# Reading a minibinder's interface with an HTH bat-type protein

The target is an HTH bat-type domain-containing protein from Thermoplasmata, and the sequence shown may be just one domain of it.

Its binding site combines a largely hydrophobic helical patch, a face of beta strands and several loops, with charged side chains scattered among them. The binder is an 86-residue minibinder. Every structure here is computed, and every verdict on binding comes from a prediction rather than a measurement.

Target sequence: MRDAIRMIMRQVTIEIELNEAAKRERRPTFEHIESYEVLEVLKMDYEQALFVDLIECVTREGVSIHDLPNIGNMEVLSVIKSEGNRHTCLVKGHEEGEAAESYGELDLDLIYTTPSFQSLDRVVLSFIGEQRNLMRFVEMLKGADFGQITNMTFKRGAYQRKDLLSVLTDKQREVMVAAYRYGYYDIPKGISSVRLSERVALSKPTMLEHLRKAERRLMAEIMAGYSDQSG

Starting binder: MIKAIARFLEKATPEQKQNFFRRASRILPEDDPKVQEFRRLVEEGDDDTIDEMIELLIEILEKFKGDSILQPAIFTILNLFYSFRR

This is the structural model for those sequences.
């Protein structure tokens, strides 16, 4: 039964309202910007200590985004688009040289993801991991005296679940979708291999080969999202 | 992450370091003698012991590097206050 091999990844999103001490400490970062939101995590390489994100930054009145080489500790690589005081930026966080070499030795059970938002007084953070690891992480953060978690939600954490089927060829996807739709993966099966092959207009051996390859590609993609992010 | 934490601390002001140490000390494993010494120094708040506190924190994080949640938690605390991501 597929449930016995289930990779149960969850996503937690926490909203934090910061206390006055925390706001005071963060004020320099928000001197010229009101907030930023991570739109996409493009690269997260713990081994090289390299993080590349697409963000939306909201600048304060009278501030030109082009005068800000950095947003906090993130280097602005490019300003992709500006609409008033809202700027889509490509940013990089990077540790230099030999310091970066040690990141890759860590076994991290948490994957940073979106939604992610920061302003002077409010933070939204999201992580993917196993439920118990997420709960322990949240409990540890509560001890840190930065403010109050005002909202916490969990949902099924897919490995960047968008486009998972995009790793398949068109034929593999067609056959896999048909197999699922007609109950090939049900227990007991809702359709025989012979009948499924007739519905997709392939010989039985050809259809089974497409399914095997599709399964392998999906599993490799899923396991890459679960496996050691430092490796 | 340990080296990223250490590099941030090199750039931080003494006040930023003390604030970070206070928050970090609250989530470290209580039963460890090095953690207990770290907390004692944090409670004293003496800027002359900042280098010792950095060394202790690094030793603690190395000792508990098998705990895959502790370093991300410390790093998250650091990022909340310095806007340093990850």
């Amino acid at each position: 039964m597929r449930d016995a091999i289930r990779m149960i990844m969850r996503q937690v999103t926490i909203e934090i309202e910061l206390n006055e001490a925390a706001k005071r400490e963060r004020r320099p970062t928000f001197e010229h910007i009101e907030s930023y939101e991570v739109l996409e995590v493009l690269k997260m390489d713990y081994e090289q200590a390299l993080f590349v994100d697409l963000i939306e930054c909201v600048t304060r009145e009278g501030v030109s985004i082009h005068d800000l080489p950095n947003i906090g500790n993130m280097e602005v690589l490019s300003v992709i688009k500006s609409e008033g005081n809202r700027h889509t930026c490509l940013v990089k966080g990077h540790e230099e040289g030999e310091a970066a070499e040690s990141y890759g030795e860590l076994d991290l059970d948490l994957i940073y993801t979106t939604p992610s938002f920061q302003s002077l007084d409010r933070v939204v953070l999201s992580f993917i991991g196993e439920q118990r690891n997420l709960m322990r992480f949240v409990e540890m953060l509560k001890g840190a005296d930065f403010g109050q978690i005002t909202n916490m939600t969990f949902k099924r954490g897919a490995y960047q679940r968008k486009d998972l089927l995009s790793v398949l060829t068109d034929k593999q996807r067609e056959v896999m979708v048909a197999a699922y739709r007609y109950g090939y993966y049900d227990i007991p099966k809702g359709i025989s291999s012979v009948r499924l092959s007739e519905r997709v207009a392939l010989s039985k051996p050809t259809m089974l080969e497409h399914l095997r390859k599709a399964e392998r590609r999906l599993m490799a993609e899923i396991m890459a999202g679960y496996s050691d992010q430092s490796g | 992450m340990i080296k990223a934490i250490a590099r941030f601390l090199e750039k931080a002001t003494p006040e930023q370091k003390q604030n970070f140490f206070r928050r970090a000390s609250r989530i470290l494993p209580e039963d460890d003698p090095k953690v207990q010494e770290f907390r004692r120094l944090v409670e004293e708040g003496d800027d002359d012991t900042i280098d010792e506190m950095i060394e202790l924190l690094i030793e603690i994080l190395e000792k508990f590097k098998g705990d895959s949640i502790l370093q991300p938690a410390i790093f998250t605390i650091l990022n909340l206050f310095y806007s340093f991501r990850r």

At the outset, the binder's helix 5 lies against target F137, M140 and F146, helix 2 meets target E25 and the stretch from G143 to D145, and the C-terminal tail reaches the strands. Each design is made from the current lead, the best so far, and compared with it.

## Helix 5 and the tail

What happens with S68G, at the start of the binder's helix 5? The predicted effect is neutral, and the lead stays. Serine hydrogen-bonds to target D109, and glycine keeps a link through its backbone, which may explain why the side chain is dispensable.

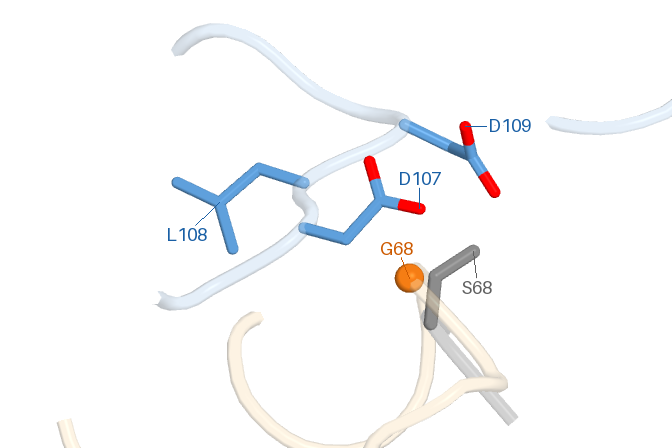
S68G beside target D107, L108 and D109, with the old side chain gray, the new one orange and target residues blue, as in all the close-ups. In every panel, a dashed line is a polar contact in that particular model; a bond that most other predictions lack is treated as absent in the text.

How do A73R and F81V fare together in the same helix? The design ranks far worse, and the prediction cannot place it reliably on the target. In the lead, A73 nestles against target F137 and M140, while F81 touches A22, E25, R26 and F146. Arginine may crowd a greasy spot and valine may underfill the other, but their effects cannot be separated.

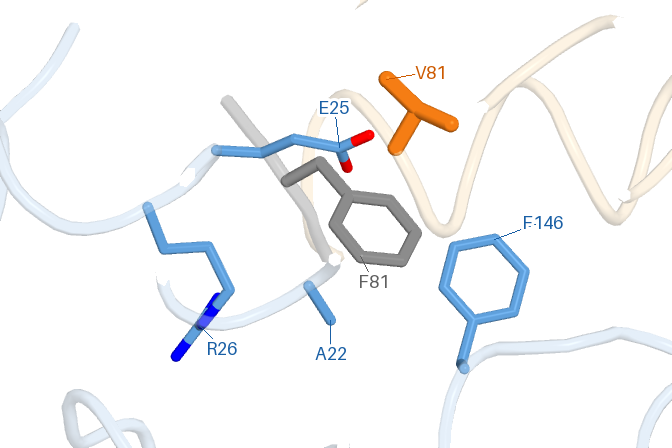
F81V with target A22, E25, R26 and F146.

What about S83G, where the tail leaves the helix? This is a far better predicted binder and becomes the current lead. Serine gives up its hydrogen bond to target T29, and glycine merely grazes N73. Local contacts do not explain the gain, though glycine's backbone freedom may help the tail settle.

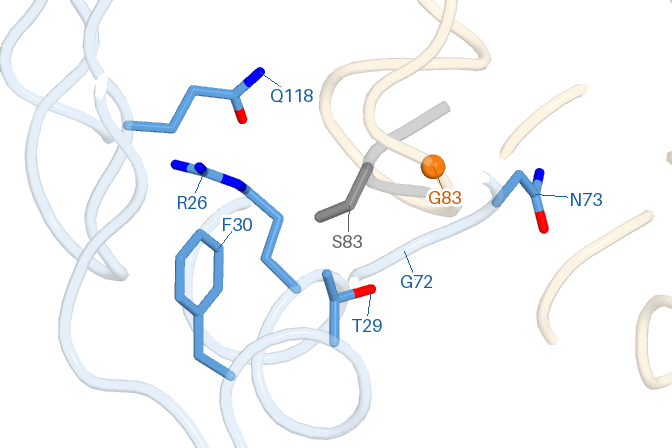
S83G amid target R26, T29, F30, G72, N73 and Q118.

What does the neighboring change F84A do? It ranks worse. The phenylalanine only brushes target N73, whereas alanine rests against it and makes a backbone hydrogen bond to Q118. That looks like a gain, but binder I69 loses target M140 and binder F81 loses target R26, so the cost may lie elsewhere.

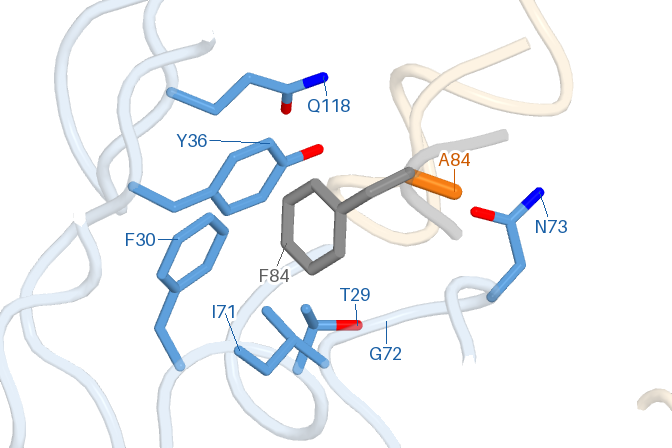
F84A with nearby target residues, including Y36, G72, N73 and Q118.

## Helix 2 and the N-terminus

What follows from R23V in the binder's helix 2? It is predicted to diminish binding sharply. Arginine forms a salt bridge with target E25 and hydrogen-bonds to the backbone of A144 and D145. Valine still touches the latter pair but can supply neither charge nor side-chain hydrogen bonds, a likely reason for the drop.

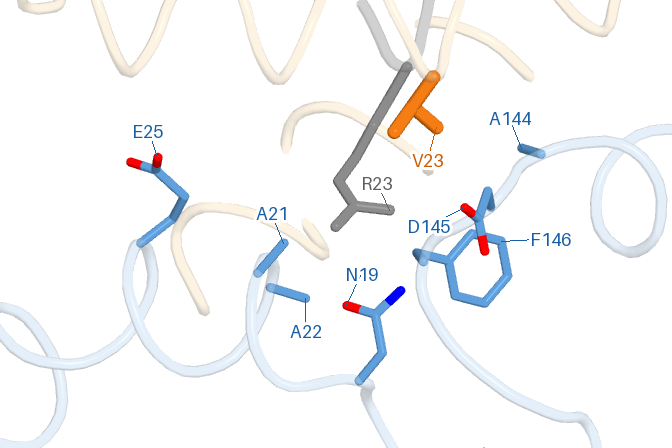
R23V with target E25, A144, D145 and their neighbors.

How does M1L fare at the binder's N-terminus? It ranks far worse. Methionine lies against target L106 while its backbone bonds to S102. Leucine keeps only part of that bonding and loses L106. Its shorter, branched side chain may fit less well, although the penalty is large for so modest a difference.

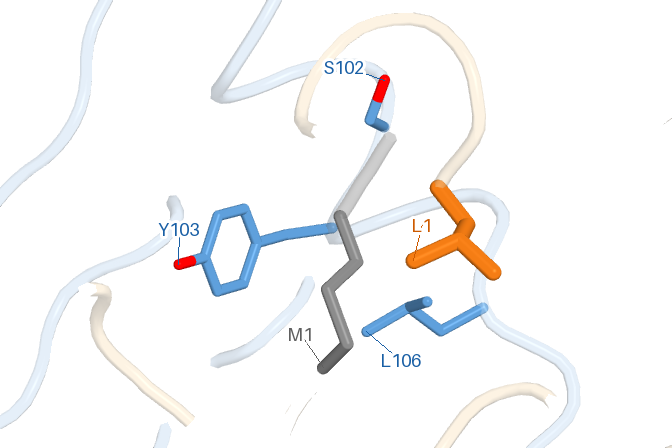
M1L beside target S102, Y103 and L106.

## Both ends of helix 5

What comes of pairing L80A, late in helix 5, with R85K in the tail? The result is a far poorer predicted binder. Leucine's contacts with target V123 and F146 give way to alanine's with L125, and its backbone bond moves from target R26 to Q118. Lysine finds no lasting partner where arginine touched M74. Either change could be responsible.

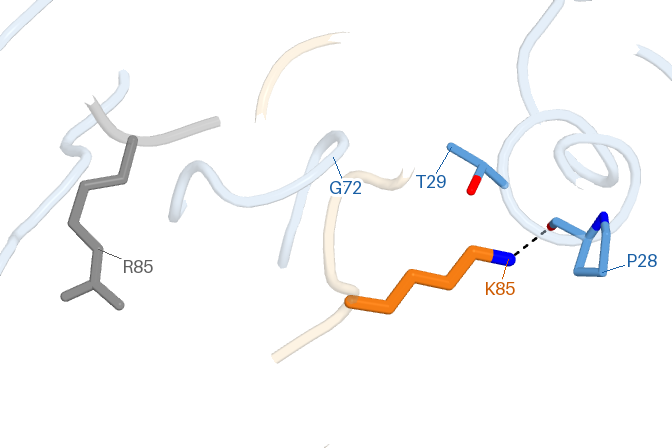
R85K near target P28, T29 and G72, with the old binder laid onto the new pose.

And Y82R, at the end of helix 5? The predicted effect is positive, making this the current lead. Tyrosine only skims target E25, T29 and N73, while the arginine residue bonds to T29 through its backbone. The binder also shifts, bringing its P72 against target L110 and its F75 against Y103. The benefit may come from this reseating, since arginine forms no salt bridge.

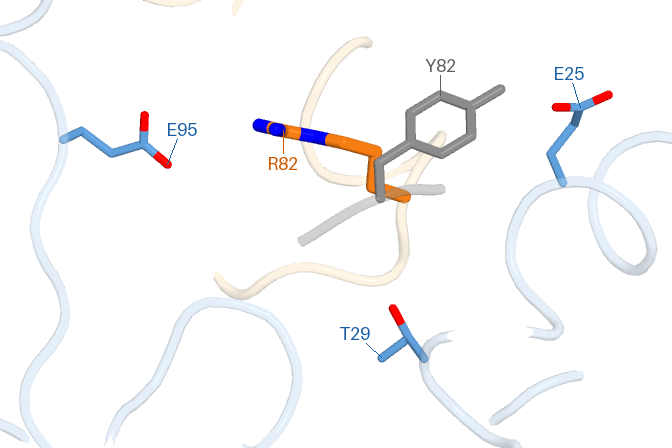
Y82R with target E25, T29 and E95.

What do K65R and D67K do in the loop before helix 5? They are predicted to be very damaging, leaving no trustworthy bound arrangement. K65 has no steady partner, but D67 forms a salt bridge with target R136. Lysine would turn that attraction into repulsion, which makes D67K the likelier culprit, though it is not tested alone.

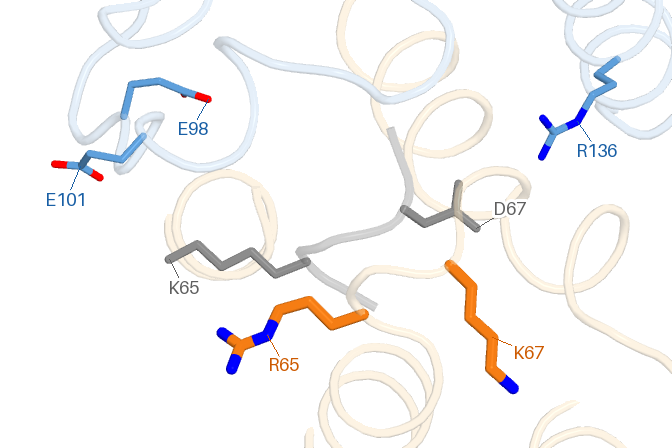
D67K and K65R with target E98, E101 and R136.

How does the binder respond to P72Q in helix 5 and R86P at its tip? The pair is predicted to boost binding and is carried forward as the current lead. Glutamine keeps proline's contact with target L110, adds L108 and hydrogen-bonds to the backbone of D109 and L110, which proline's ring cannot do. At the tip, P86 retains target Y112 and trades F127 for L125. The new bonds are an appealing explanation, but the credit belongs to the pair.

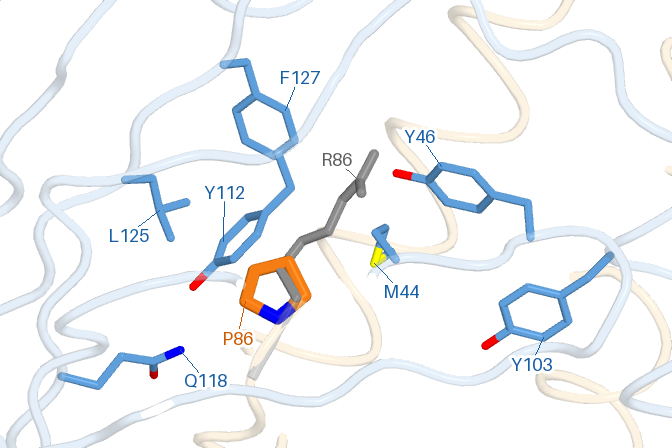
R86P with target residues including Y112, L125 and F127.

## Along the hydrophobic face and its rim

What is the effect of I77V in the middle of helix 5? It is predicted to be tolerated, without displacing the lead. Valine loses isoleucine's contact with target A144 but keeps F146, which apparently suffices.

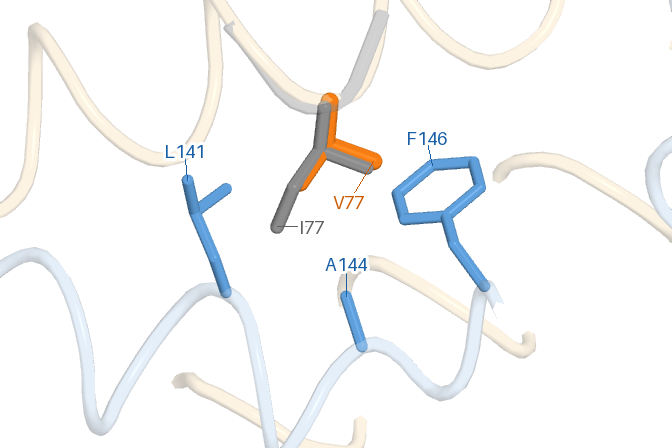
I77V beside target L141, A144 and F146.

Where do S68D and R85M leave the design? It ranks worse. Aspartate puts a negative charge beside target D109, where serine made a hydrogen bond. In this lead, R85 forms a salt bridge with target D53, touches M44, F51, M74 and Y112, and bonds through its backbone to Y36 and N73. Methionine loses the salt bridge and touches only Y36, Y112 and Q118. Both changes plausibly cost something.

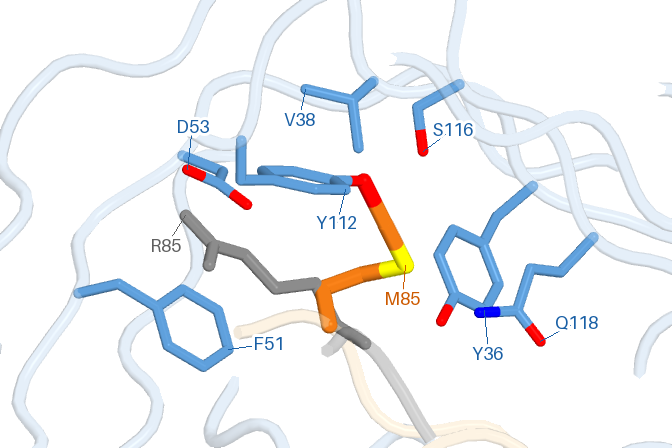
R85M with target residues including Y36, F51, D53, Y112 and Q118.

What if L80A is combined with K3R in helix 1? The predicted effect is negative. Arginine swaps lysine's contacts with target E98 and S102 for a salt bridge with E101. Alanine keeps the backbone bond to target R26 but loses V123, L125 and F146. Both designs containing L80A fall behind, suggesting that alanine is too small, although neither isolates it.

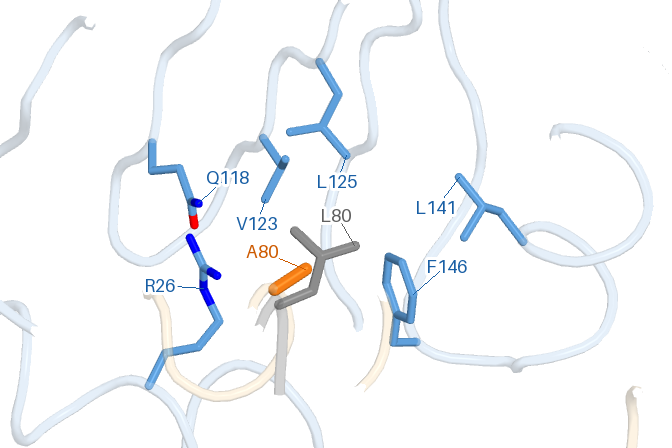
L80A with target residues including R26, V123, L125 and F146.

How do S68T and P86G compare with the lead? They rank about level with it and are not kept. Threonine preserves the hydrogen bond to target D109, while glycine only grazes Y112 and F127. Proline's contacts at the tip therefore seem nonessential.

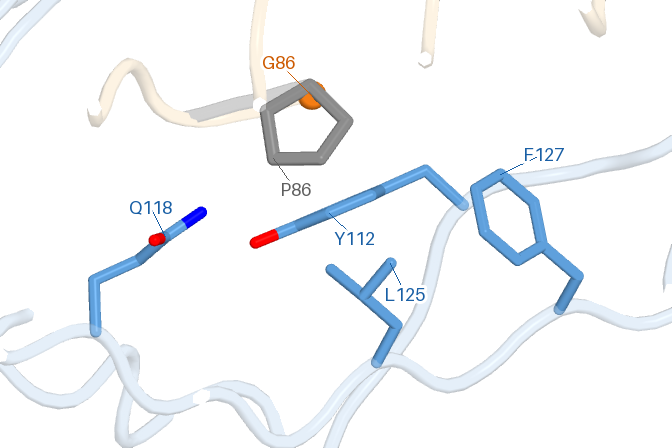
P86G near target Y112, Q118, L125 and F127.

Does Q71M, in helix 5, make a difference? Predicted binding is essentially unchanged, so the lead stands. Glutamine touches target L106 and methionine has no steady partner, suggesting that this contact contributes little.

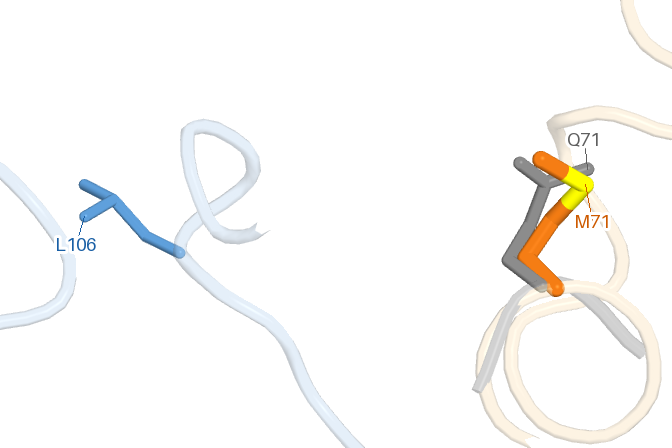
Q71M beside target L106.

What about L80V on its own? It too is predicted to be tolerated, with no gain over the lead. Valine loses target V123 and L125 but retains F146 and the backbone bond to R26. As at binder position 77, reaching F146 may be what matters.

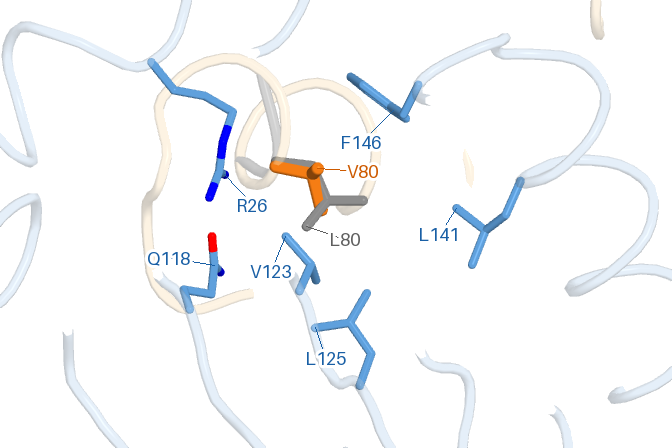
L80V with target residues including R26, V123, L125 and F146.

What results from I2R in helix 1 together with I27Y in helix 2? This design ranks far worse. Position 2 only brushes target S102 with either side chain. Tyrosine keeps isoleucine's contacts with target M140, G143 and A144 and adds hydrogen bonds to their backbone, yet binder R23 loses its salt bridge with target E25. The larger ring may disturb helix 2, but I2R could also be responsible.

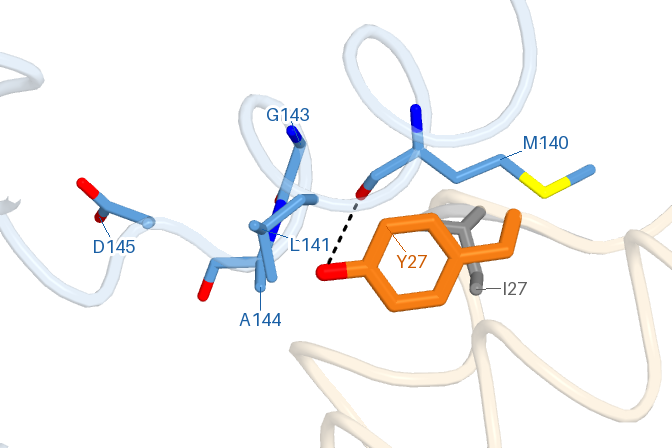
I27Y with target residues including M140, G143 and A144.

How do two tyrosines, M1Y and L80Y, fare? They make a poorer predicted binder. Y1 keeps target S102 and L106 but loses L108. Y80 retains F146 but leaves V123 and L125 for A22 and R26. Binder F81 also loses target F146, and binder Q72 its bond to D109, hinting that the extra bulk unsettles helix 5, though neither change is isolated.

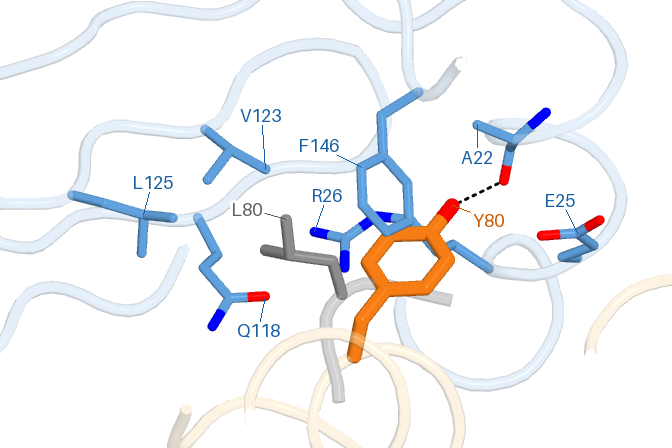
L80Y with target residues including A22, R26, V123, L125 and F146.

## What the target wants

The best design carries P72Q, Y82R, S83G and R86P. It ranks far better than the start, and its interface is predicted with confidence.

Final binder: MIKAIARFLEKATPEQKQNFFRRASRILPEDDPKVQEFRRLVEEGDDDTIDEMIELLIEILEKFKGDSILQQAIFTILNLFRGFRP

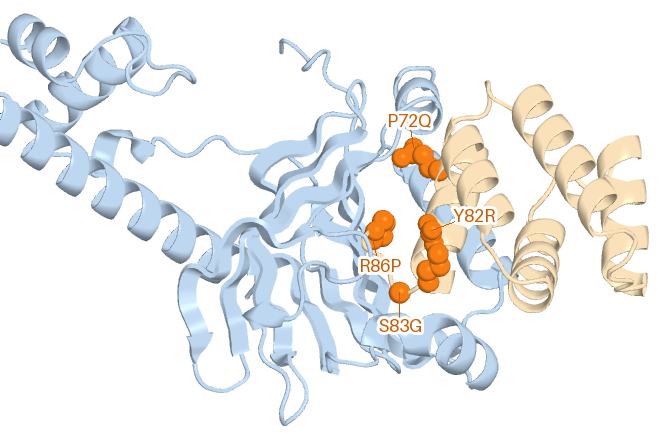
The whole final complex, with the target pale blue, the binder pale orange and side chains that differ from the start as orange spheres.

The predictions favor a hydrophobic face on helix 5, with binder I69, A73 and T76 against target F137, and I77, L80 and F81 against F146. Valine serves at either 77 or 80. Designs with alanine or tyrosine at 80, or with A73R and F81V together, fall behind, always as paired changes.

Around that face, they favor complementary charges: binder R23 for target E25, D67 for R136 and R85 for D53. The evidence is most direct for R23. Glutamine at 72 offers hydrogen bonds to the target's loop backbone, while arginine at 82 and glycine at 83 suit the transition into the tail. Binder M1, I27 and F84 are best retained.

There is more freedom at binder positions 71 and 86, and at 68, where small neutral residues do equally well. The predictions argue against placing like charges beside target D109 or R136, and against assuming that a bigger side chain or an extra hydrogen bond will improve the fit.